User: What is the target, and where does the binder sit on it?

Reply: It is a bacterial DUF4177 domain-containing protein. The modelled site spans leucine-rich strands, a helix and a loop. All structures and binding effects here are computed, not measured in a laboratory.

User: Here is the target: MTWEYTQLRFVPKGKSWTGEIEELWLDEKQLISRRHPQHDVTLVGLMNELGQQGWELITYAQPFTGYHGGCYTFKRQIK
And the starting nanobody: QVQLVESGGGLVQPGRSLRLSCAASGYIIEGGHNAWYRQAPGKQRELVASIPGRGRIKYADSVKGRFTISRDNGKNTVYLQMNSLKPEDTAVYYCNVFIGLYWGQGTQVTVSS

Co-folded model of the target and the binder:
Amino acid sequence: MTWEYTQLRFVPKGKSWTGEIEELWLDEKQLISRRHPQHDVTLVGLMNELGQQGWELITYAQPFTGYHGGCYTFKRQIK
Amino acid sequence: QVQLVESGGGLVQPGRSLRLSCAASGYIIEGGHNAWYRQAPGKQRELVASIPGRGRIKYADSVKGRFTISRDNGKNTVYLQMNSLKPEDTAVYYCNVFIGLYWGQGTQVTVSS
């Protein structure tokens, strides 16, 4: 049984965590930035889309307490 | 292994219609964020239409009422119906899934007399 992994990393927009995304990466590829904004995208929506492709969420982490943003790690079986 | 193949572009006279297709393989389009972008020579790529996983379909102001985005989940295909075409619609049209992650090679649409 072999696993592959991917990570959604994000920085929320503004001072409070409201679900709006200022910066977003899937692994090394940046998908949302100030130069390339996306206004109708939510973290849950992106996780649902990854789920449709077979990805399972395994953990969420921040590098330290109070970090403005976070990282979701997913796994998927390689068939 | 993800492939997006656009088709349906061509040279047409103003006022005519075209239907673009984007067939996906190695990626399930149902429930996801799917979009059409276009890029004219010397201009930045711009969003034309999008279907989000949740929420409302969006259109650029310049195409509202003329273009319609749709998808057929059974064929794993996204469409762009383009009516009342204008010379300003001349561009390479690109299919995109997962908000900028996967892109097709593009299909040329030229509207000219």
Numbering sequentially along each chain, what touches what?

Reply: The binder's CDR1 meets the target's helix at Glu49, Gln52 and Gln53, and CDR2 meets its loop at Asp40. CDR3 lies against the target's Leu26, Leu31, Ile32, Val41, Leu46 and Leu50. Each trial edits the template, the best nanobody so far.

User: Take Y27P+G100L. The binder's Tyr27 hydrogen-bonds to the target's Glu49 and packs against Gln53, while Gly100 grazes its Lys29 and Leu31. Does this improve or worsen predicted binding?

Reply: It worsens it greatly, leaving no reliable pose. Proline lacks tyrosine's hydroxyl and leucine may crowd the glycine's space, so either could be responsible.

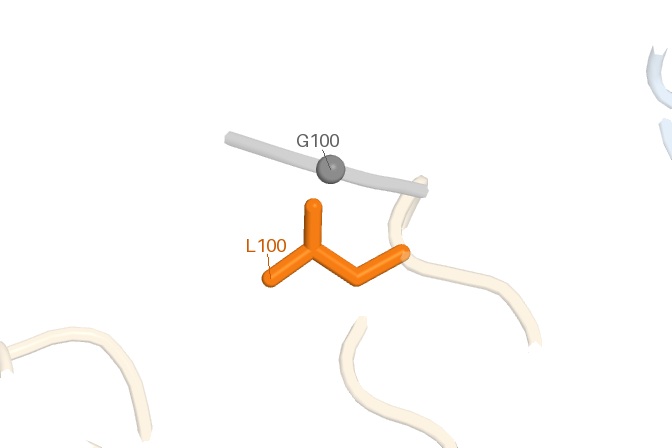
G100L, with no target residue near enough to draw; close-ups show old side chains in gray, new ones in orange and target residues in blue. Each close-up shows one of several predicted models, with close polar atoms joined by dashes; the text counts only contacts that most of the models share.

User: In I28T+G32S, Ile28 touches the target's Gln52 and makes a backbone hydrogen bond to Gln53, while Gly32 brushes its Glu49. Is predicted binding stronger or weaker?

Reply: About equal, so the template stays. The pose changes, with Thr28 hydrogen-bonding to the target's Lys29 and Ser32 resting against it, perhaps trading one set of contacts for another.

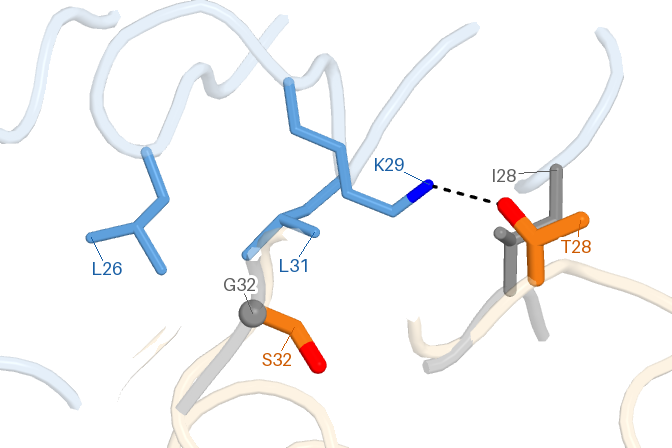
I28T+G32S near the target's Leu26, Lys29 and Leu31, with the old binder laid onto the new pose.

User: Summarise the predicted effect of E30R+K58W. Glu30 only grazes the target's Gln52, and Lys58 lies against its Asp40.

Reply: Enhanced binding, and both edits enter the template. Arg30 packs against the target's Gln52, Trp58 meets its His39, and the binder's Ile99 gains target Gln38. Removing a negative charge near the target's Glu49 could help, as could ring packing, but this trial cannot separate them.

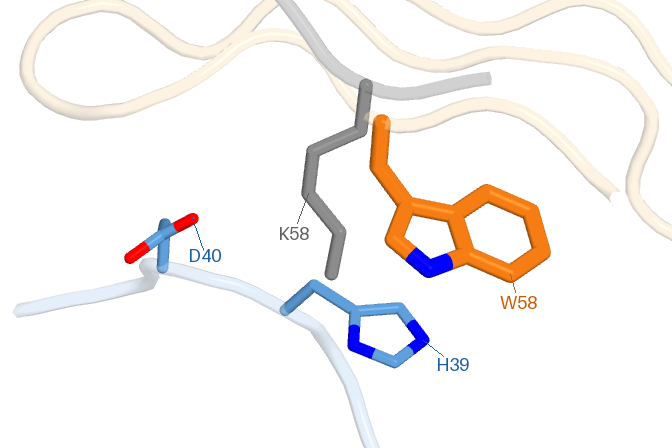
K58W beside the target's His39 and Asp40.

User: Ile99 touches the target's Leu31, Ile32, Gln38, Val41 and Leu46. Is predicted binding preserved with I99L?

Reply: Preserved and improved, so Leu99 is carried forward. Its partners are unchanged, so they don't explain the gain. Leucine branches farther from the backbone and may fit this mostly hydrophobic patch better.

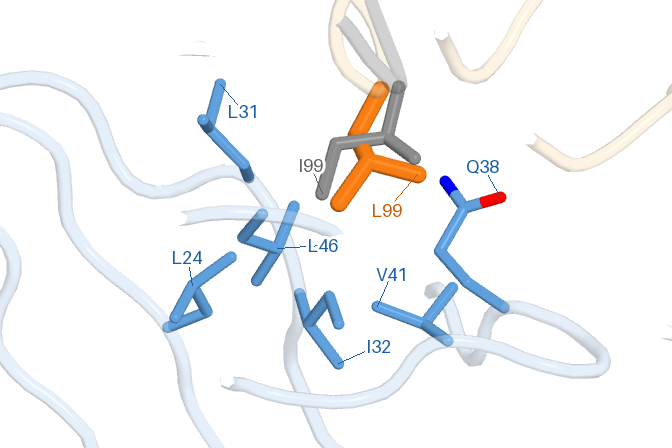
I99L among the target's Leu31, Ile32, Gln38, Val41 and Leu46.

User: Does G55L+F98Y improve or worsen predicted binding? Gly55 skims the target's Asp40, and Phe98 nestles among its Leu26, Leu31, Leu46, Glu49 and Leu50.

Reply: It worsens it sharply, with no dependable pose. A hydroxyl among leucines may be costly, and so may replacing a flexible loop glycine.

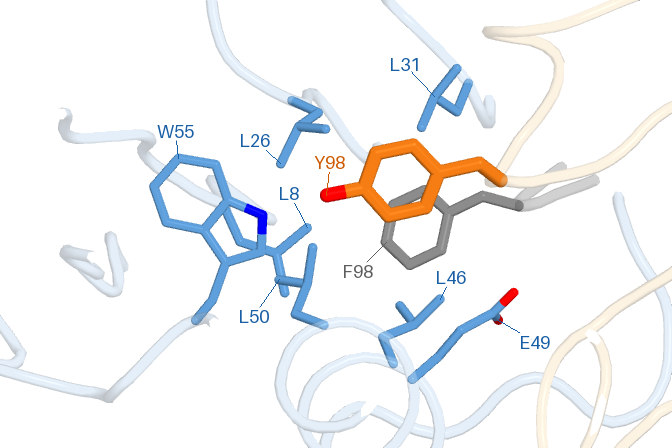
F98Y laid onto the earlier pose, among the target's Leu26, Leu31, Leu46 and Leu50.

User: Arg56 has a backbone hydrogen bond with the target's Asp40. Is R56K predicted to bind more strongly or more weakly?

Reply: About equally, and the template keeps arginine. Lysine retains both the bond and the positive charge, which probably explains the tolerance.

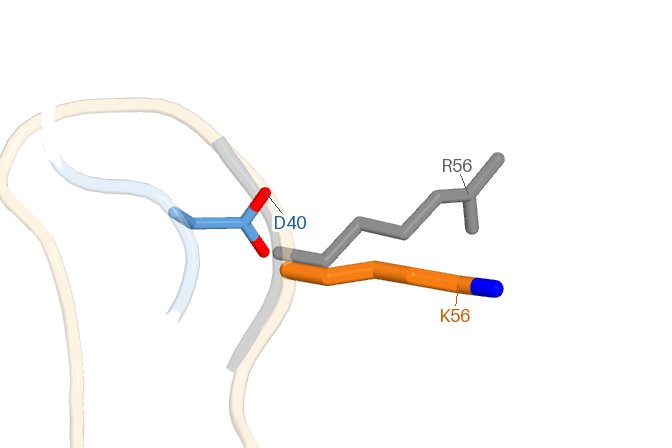
R56K beside the target's Asp40.

User: Summarise the prediction for Y27D+F98Y. Tyr27 sits against the target's Glu49 and Gln53, and Phe98 in its leucine cluster.

Reply: Greatly reduced binding, without a credible pose. Aspartate could repel the target's Glu49, though the extra hydroxyl at binder position 98 may also contribute.

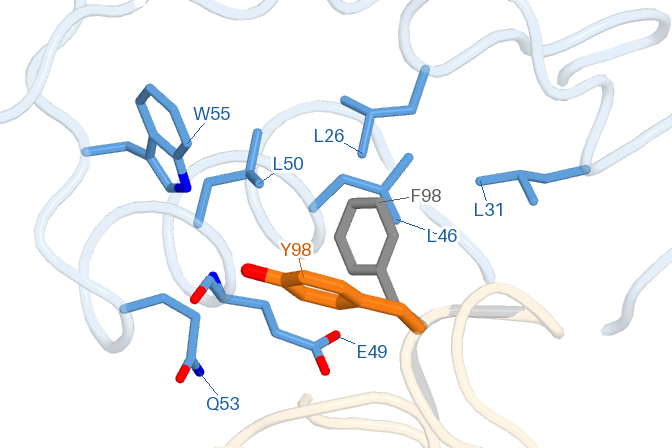
F98Y laid onto the earlier pose, near the target's Leu46, Glu49, Leu50 and Trp55.

User: Gly32 makes only glancing contact with the target's Glu49. Is predicted binding preserved with G32L?

Reply: No, it falls steeply, and no pose is convincing. There may be little room beside the helix, or CDR1 may need glycine's flexibility. Even the earlier serine, alongside I28T, comes with a different pose.

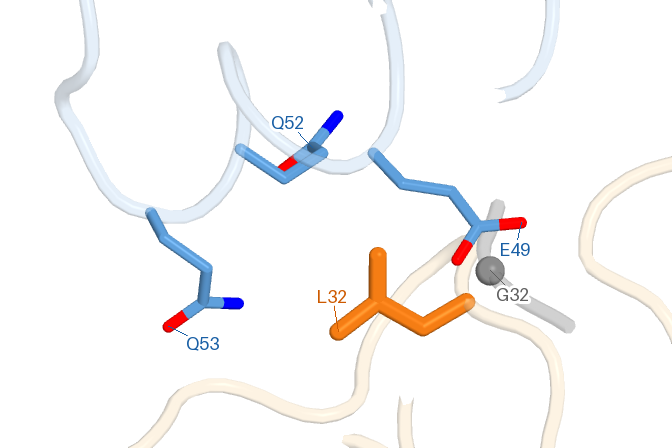
G32L near the target's Glu49, Gln52 and Gln53.

User: Y27H+L101Y changes the tyrosine bonded to the target's Glu49, and a leucine that touches its Leu26 and makes a backbone hydrogen bond to Lys29. Does predicted binding improve or worsen?

Reply: It worsens greatly, with no trustworthy pose. Histidine may be too short, or the new tyrosine too bulky; the blame can't be assigned.

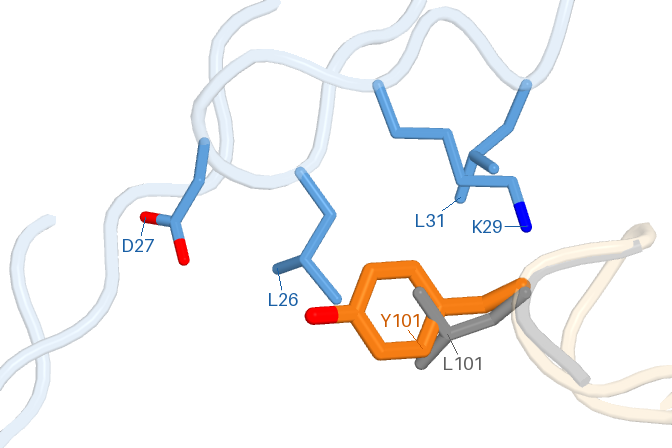
L101Y near the target's Leu26, Asp27, Lys29 and Leu31.

User: Y27V alone replaces that ring lying against the target's Glu49 and Gln53. Stronger or weaker, as predicted?

Reply: Much weaker, and no reliable pose emerges. This isolates the binder's Tyr27 as important, probably because valine offers neither its reach nor its hydrogen bond.

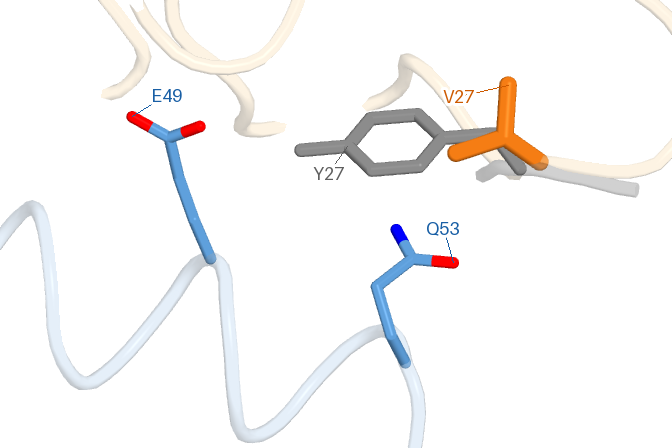
Y27V beside the target's Glu49 and Gln53.

User: Summarise the computed effect of L99V. Leu99 contacts the target's Leu31, Ile32, Gln38, Val41 and Leu46.

Reply: Reduced binding. Valine loses the target's Ile32. Elsewhere, the binder's His33, Tyr37 and Phe98 gain target Val41, Gln38 and Leu8 respectively, without compensating. The shorter side chain probably underfills the patch.

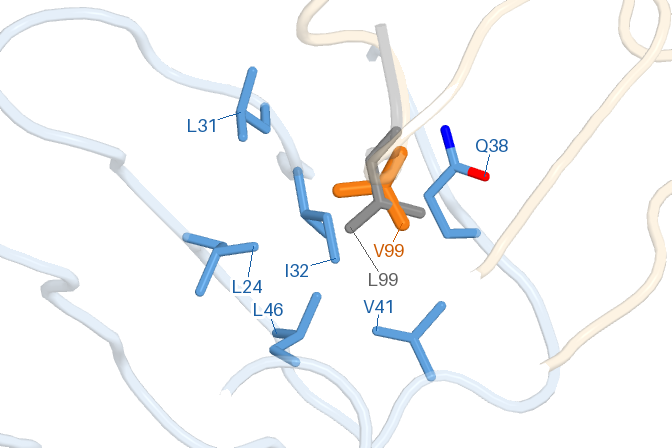
L99V among the target's Leu31, Ile32, Val41 and Leu46.

User: Is predicted binding preserved with R56K+F98R? Arg56 bonds to the target's Asp40, and Phe98 sits among its leucines.

Reply: No, it drops severely, leaving no dependable pose. R56K alone is neutral, which points to F98R, likely because burying a charge among leucines is expensive.

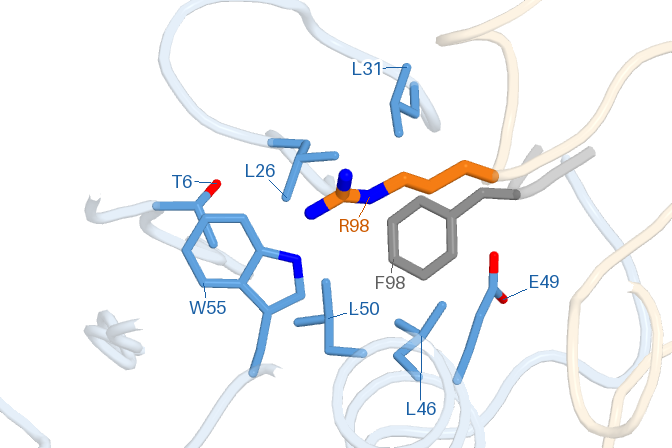
F98R among the target's Leu26, Leu31, Leu46 and Leu50.

User: Does F98Y by itself, at that same cluster of target leucines and Glu49, improve or worsen predicted binding?

Reply: It worsens it. Tyrosine keeps those contacts and adds a hydrogen bond to the backbone of the target's Leu46, which may not repay stripping water from the hydroxyl. The loss is smaller than with G55L or Y27D added, suggesting those edits do harm too.

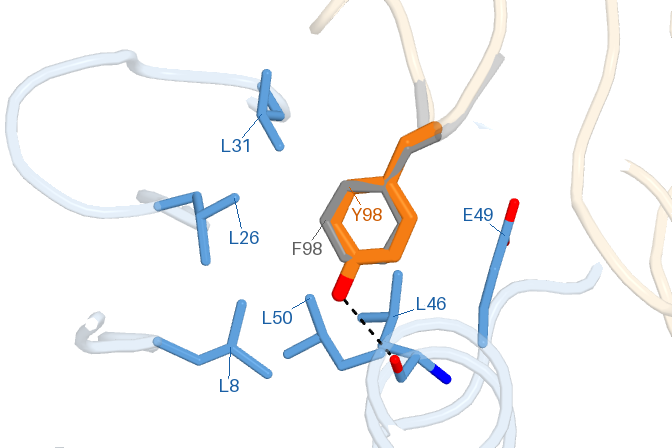
F98Y among the target's Leu8, Leu26, Leu31, Leu46 and Leu50.

User: With Y27T, again replacing the hydrogen-bond partner of the target's Glu49, is predicted binding stronger or weaker?

Reply: Far weaker, with no convincing pose. Threonine has a hydroxyl, but presumably holds it too near the backbone and cannot replace the ring's packing.

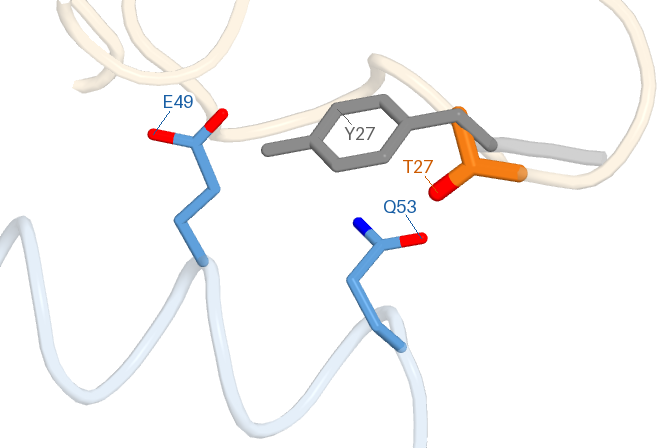
Y27T laid onto the earlier pose, beside the target's Glu49 and Gln53.

User: Pro52 rests against the target's Asp40. Summarise the prediction for P52N.

Reply: Enhanced binding, and Asn52 joins the template. It keeps that contact and adds a hydrogen bond to the backbone of Asp40, which proline cannot donate. The binder's His33 also bonds to the backbone of target His39, and its Arg56 packs against Asp40. The polar loop seems to reward these added partners.

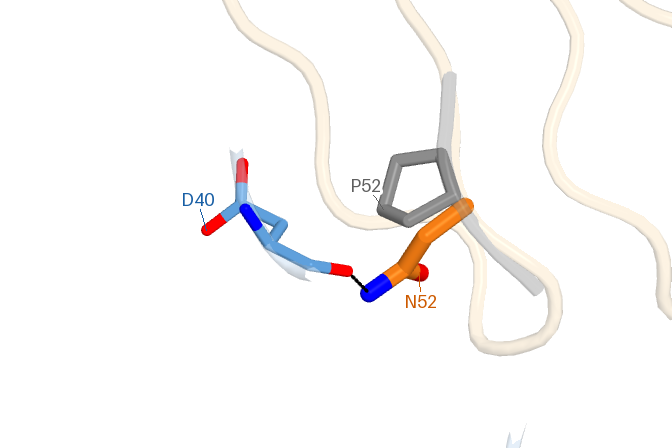
P52N beside the target's Asp40.

User: Is predicted binding preserved with Y27I+W58M? Tyr27 meets the target's Glu49 and Gln53, and Trp58 its His39.

Reply: No, it is greatly reduced, with no credible pose. Losing Tyr27 could suffice, judging by valine and threonine, so methionine's effect remains unknown.

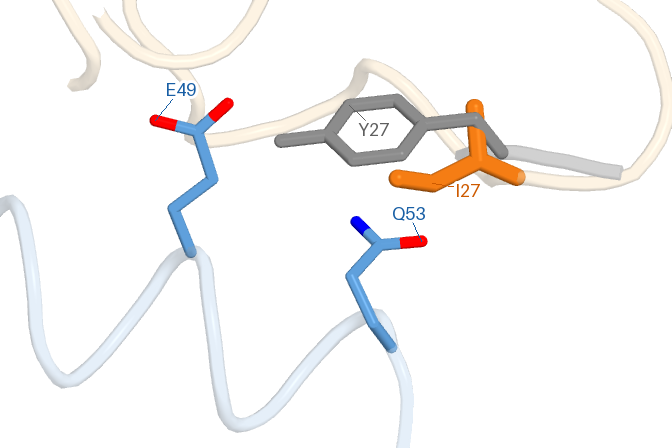
Y27I laid onto the earlier pose, beside the target's Glu49 and Gln53.

User: Leu101 touches the target's Leu26 and makes a backbone hydrogen bond to Lys29. Does L101E improve or worsen predicted binding?

Reply: It worsens it. Both contacts persist, and the binder's Leu99 picks up target Leu31, so contacts alone don't explain the loss. A carboxylate probably suits the hydrophobic Leu26 poorly.

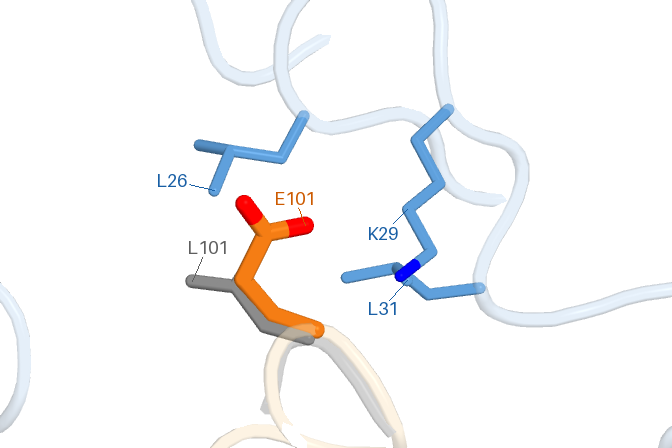
L101E near the target's Leu26, Lys29 and Leu31.

User: W58K restores lysine where tryptophan lies against the target's His39. Is predicted binding stronger or weaker?

Reply: About equal, so Trp58 stays. Lysine only skims the target's His39 and Asp40. The binder's Arg30 and His33 gain hydrogen bonds to target Gln52 and Glu49, perhaps offsetting lost contacts of its Ile28, His33 and Asn52. E30R may therefore have driven the earlier paired gain, although the template has since changed.

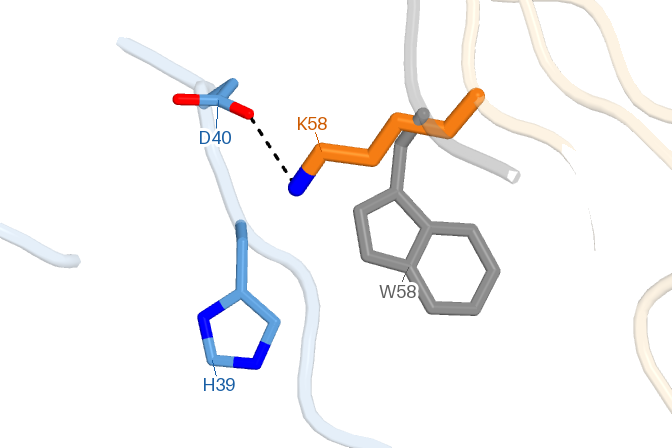
W58K beside the target's His39 and Asp40.

User: Which design is best overall?

Reply: The one carrying E30R+P52N+K58W+I99L, which has a confidently modelled interface and is predicted to bind far better than the start: QVQLVESGGGLVQPGRSLRLSCAASGYIIRGGHNAWYRQAPGKQRELVASINGRGRIWYADSVKGRFTISRDNGKNTVYLQMNSLKPEDTAVYYCNVFLGLYWGQGTQVTVSS

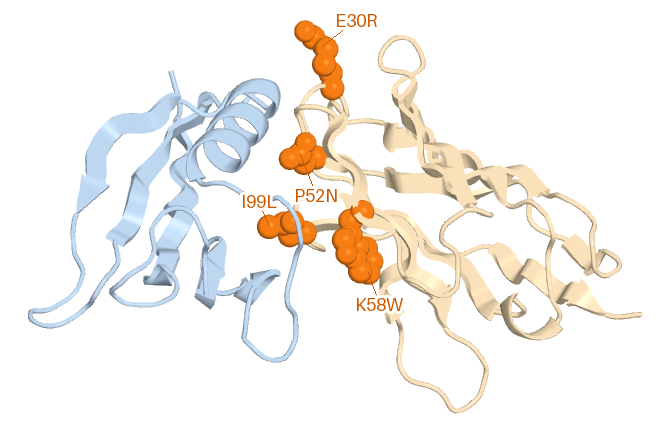
The final complex, with the target pale blue, the binder pale orange and the side chains that differ from the start as orange spheres.

User: What does this target want from a binder?

Reply: The predictions favor a hydrophobic CDR3 flanked by polar contacts. The binder's Phe98 suits the target's leucine cluster, where a hydroxyl or charge appears costly. At binder position 99, against target Ile32, Val41 and Leu46, leucine beats isoleucine and valine. At 101, leucine beats glutamate.

Along the target's helix, they favor the binder's Tyr27, with its long ring and hydrogen bond to Glu49, and possibly Arg30. At the target's His39 and Asp40, they favor a hydrogen-bond donor, Asn52, while binder position 56 accepts arginine or lysine, and 58 tryptophan or lysine. They argue against replacing Tyr27 or putting bulk at the binder's Gly32 and, less certainly, at Gly55 and Gly100, which change only in paired edits.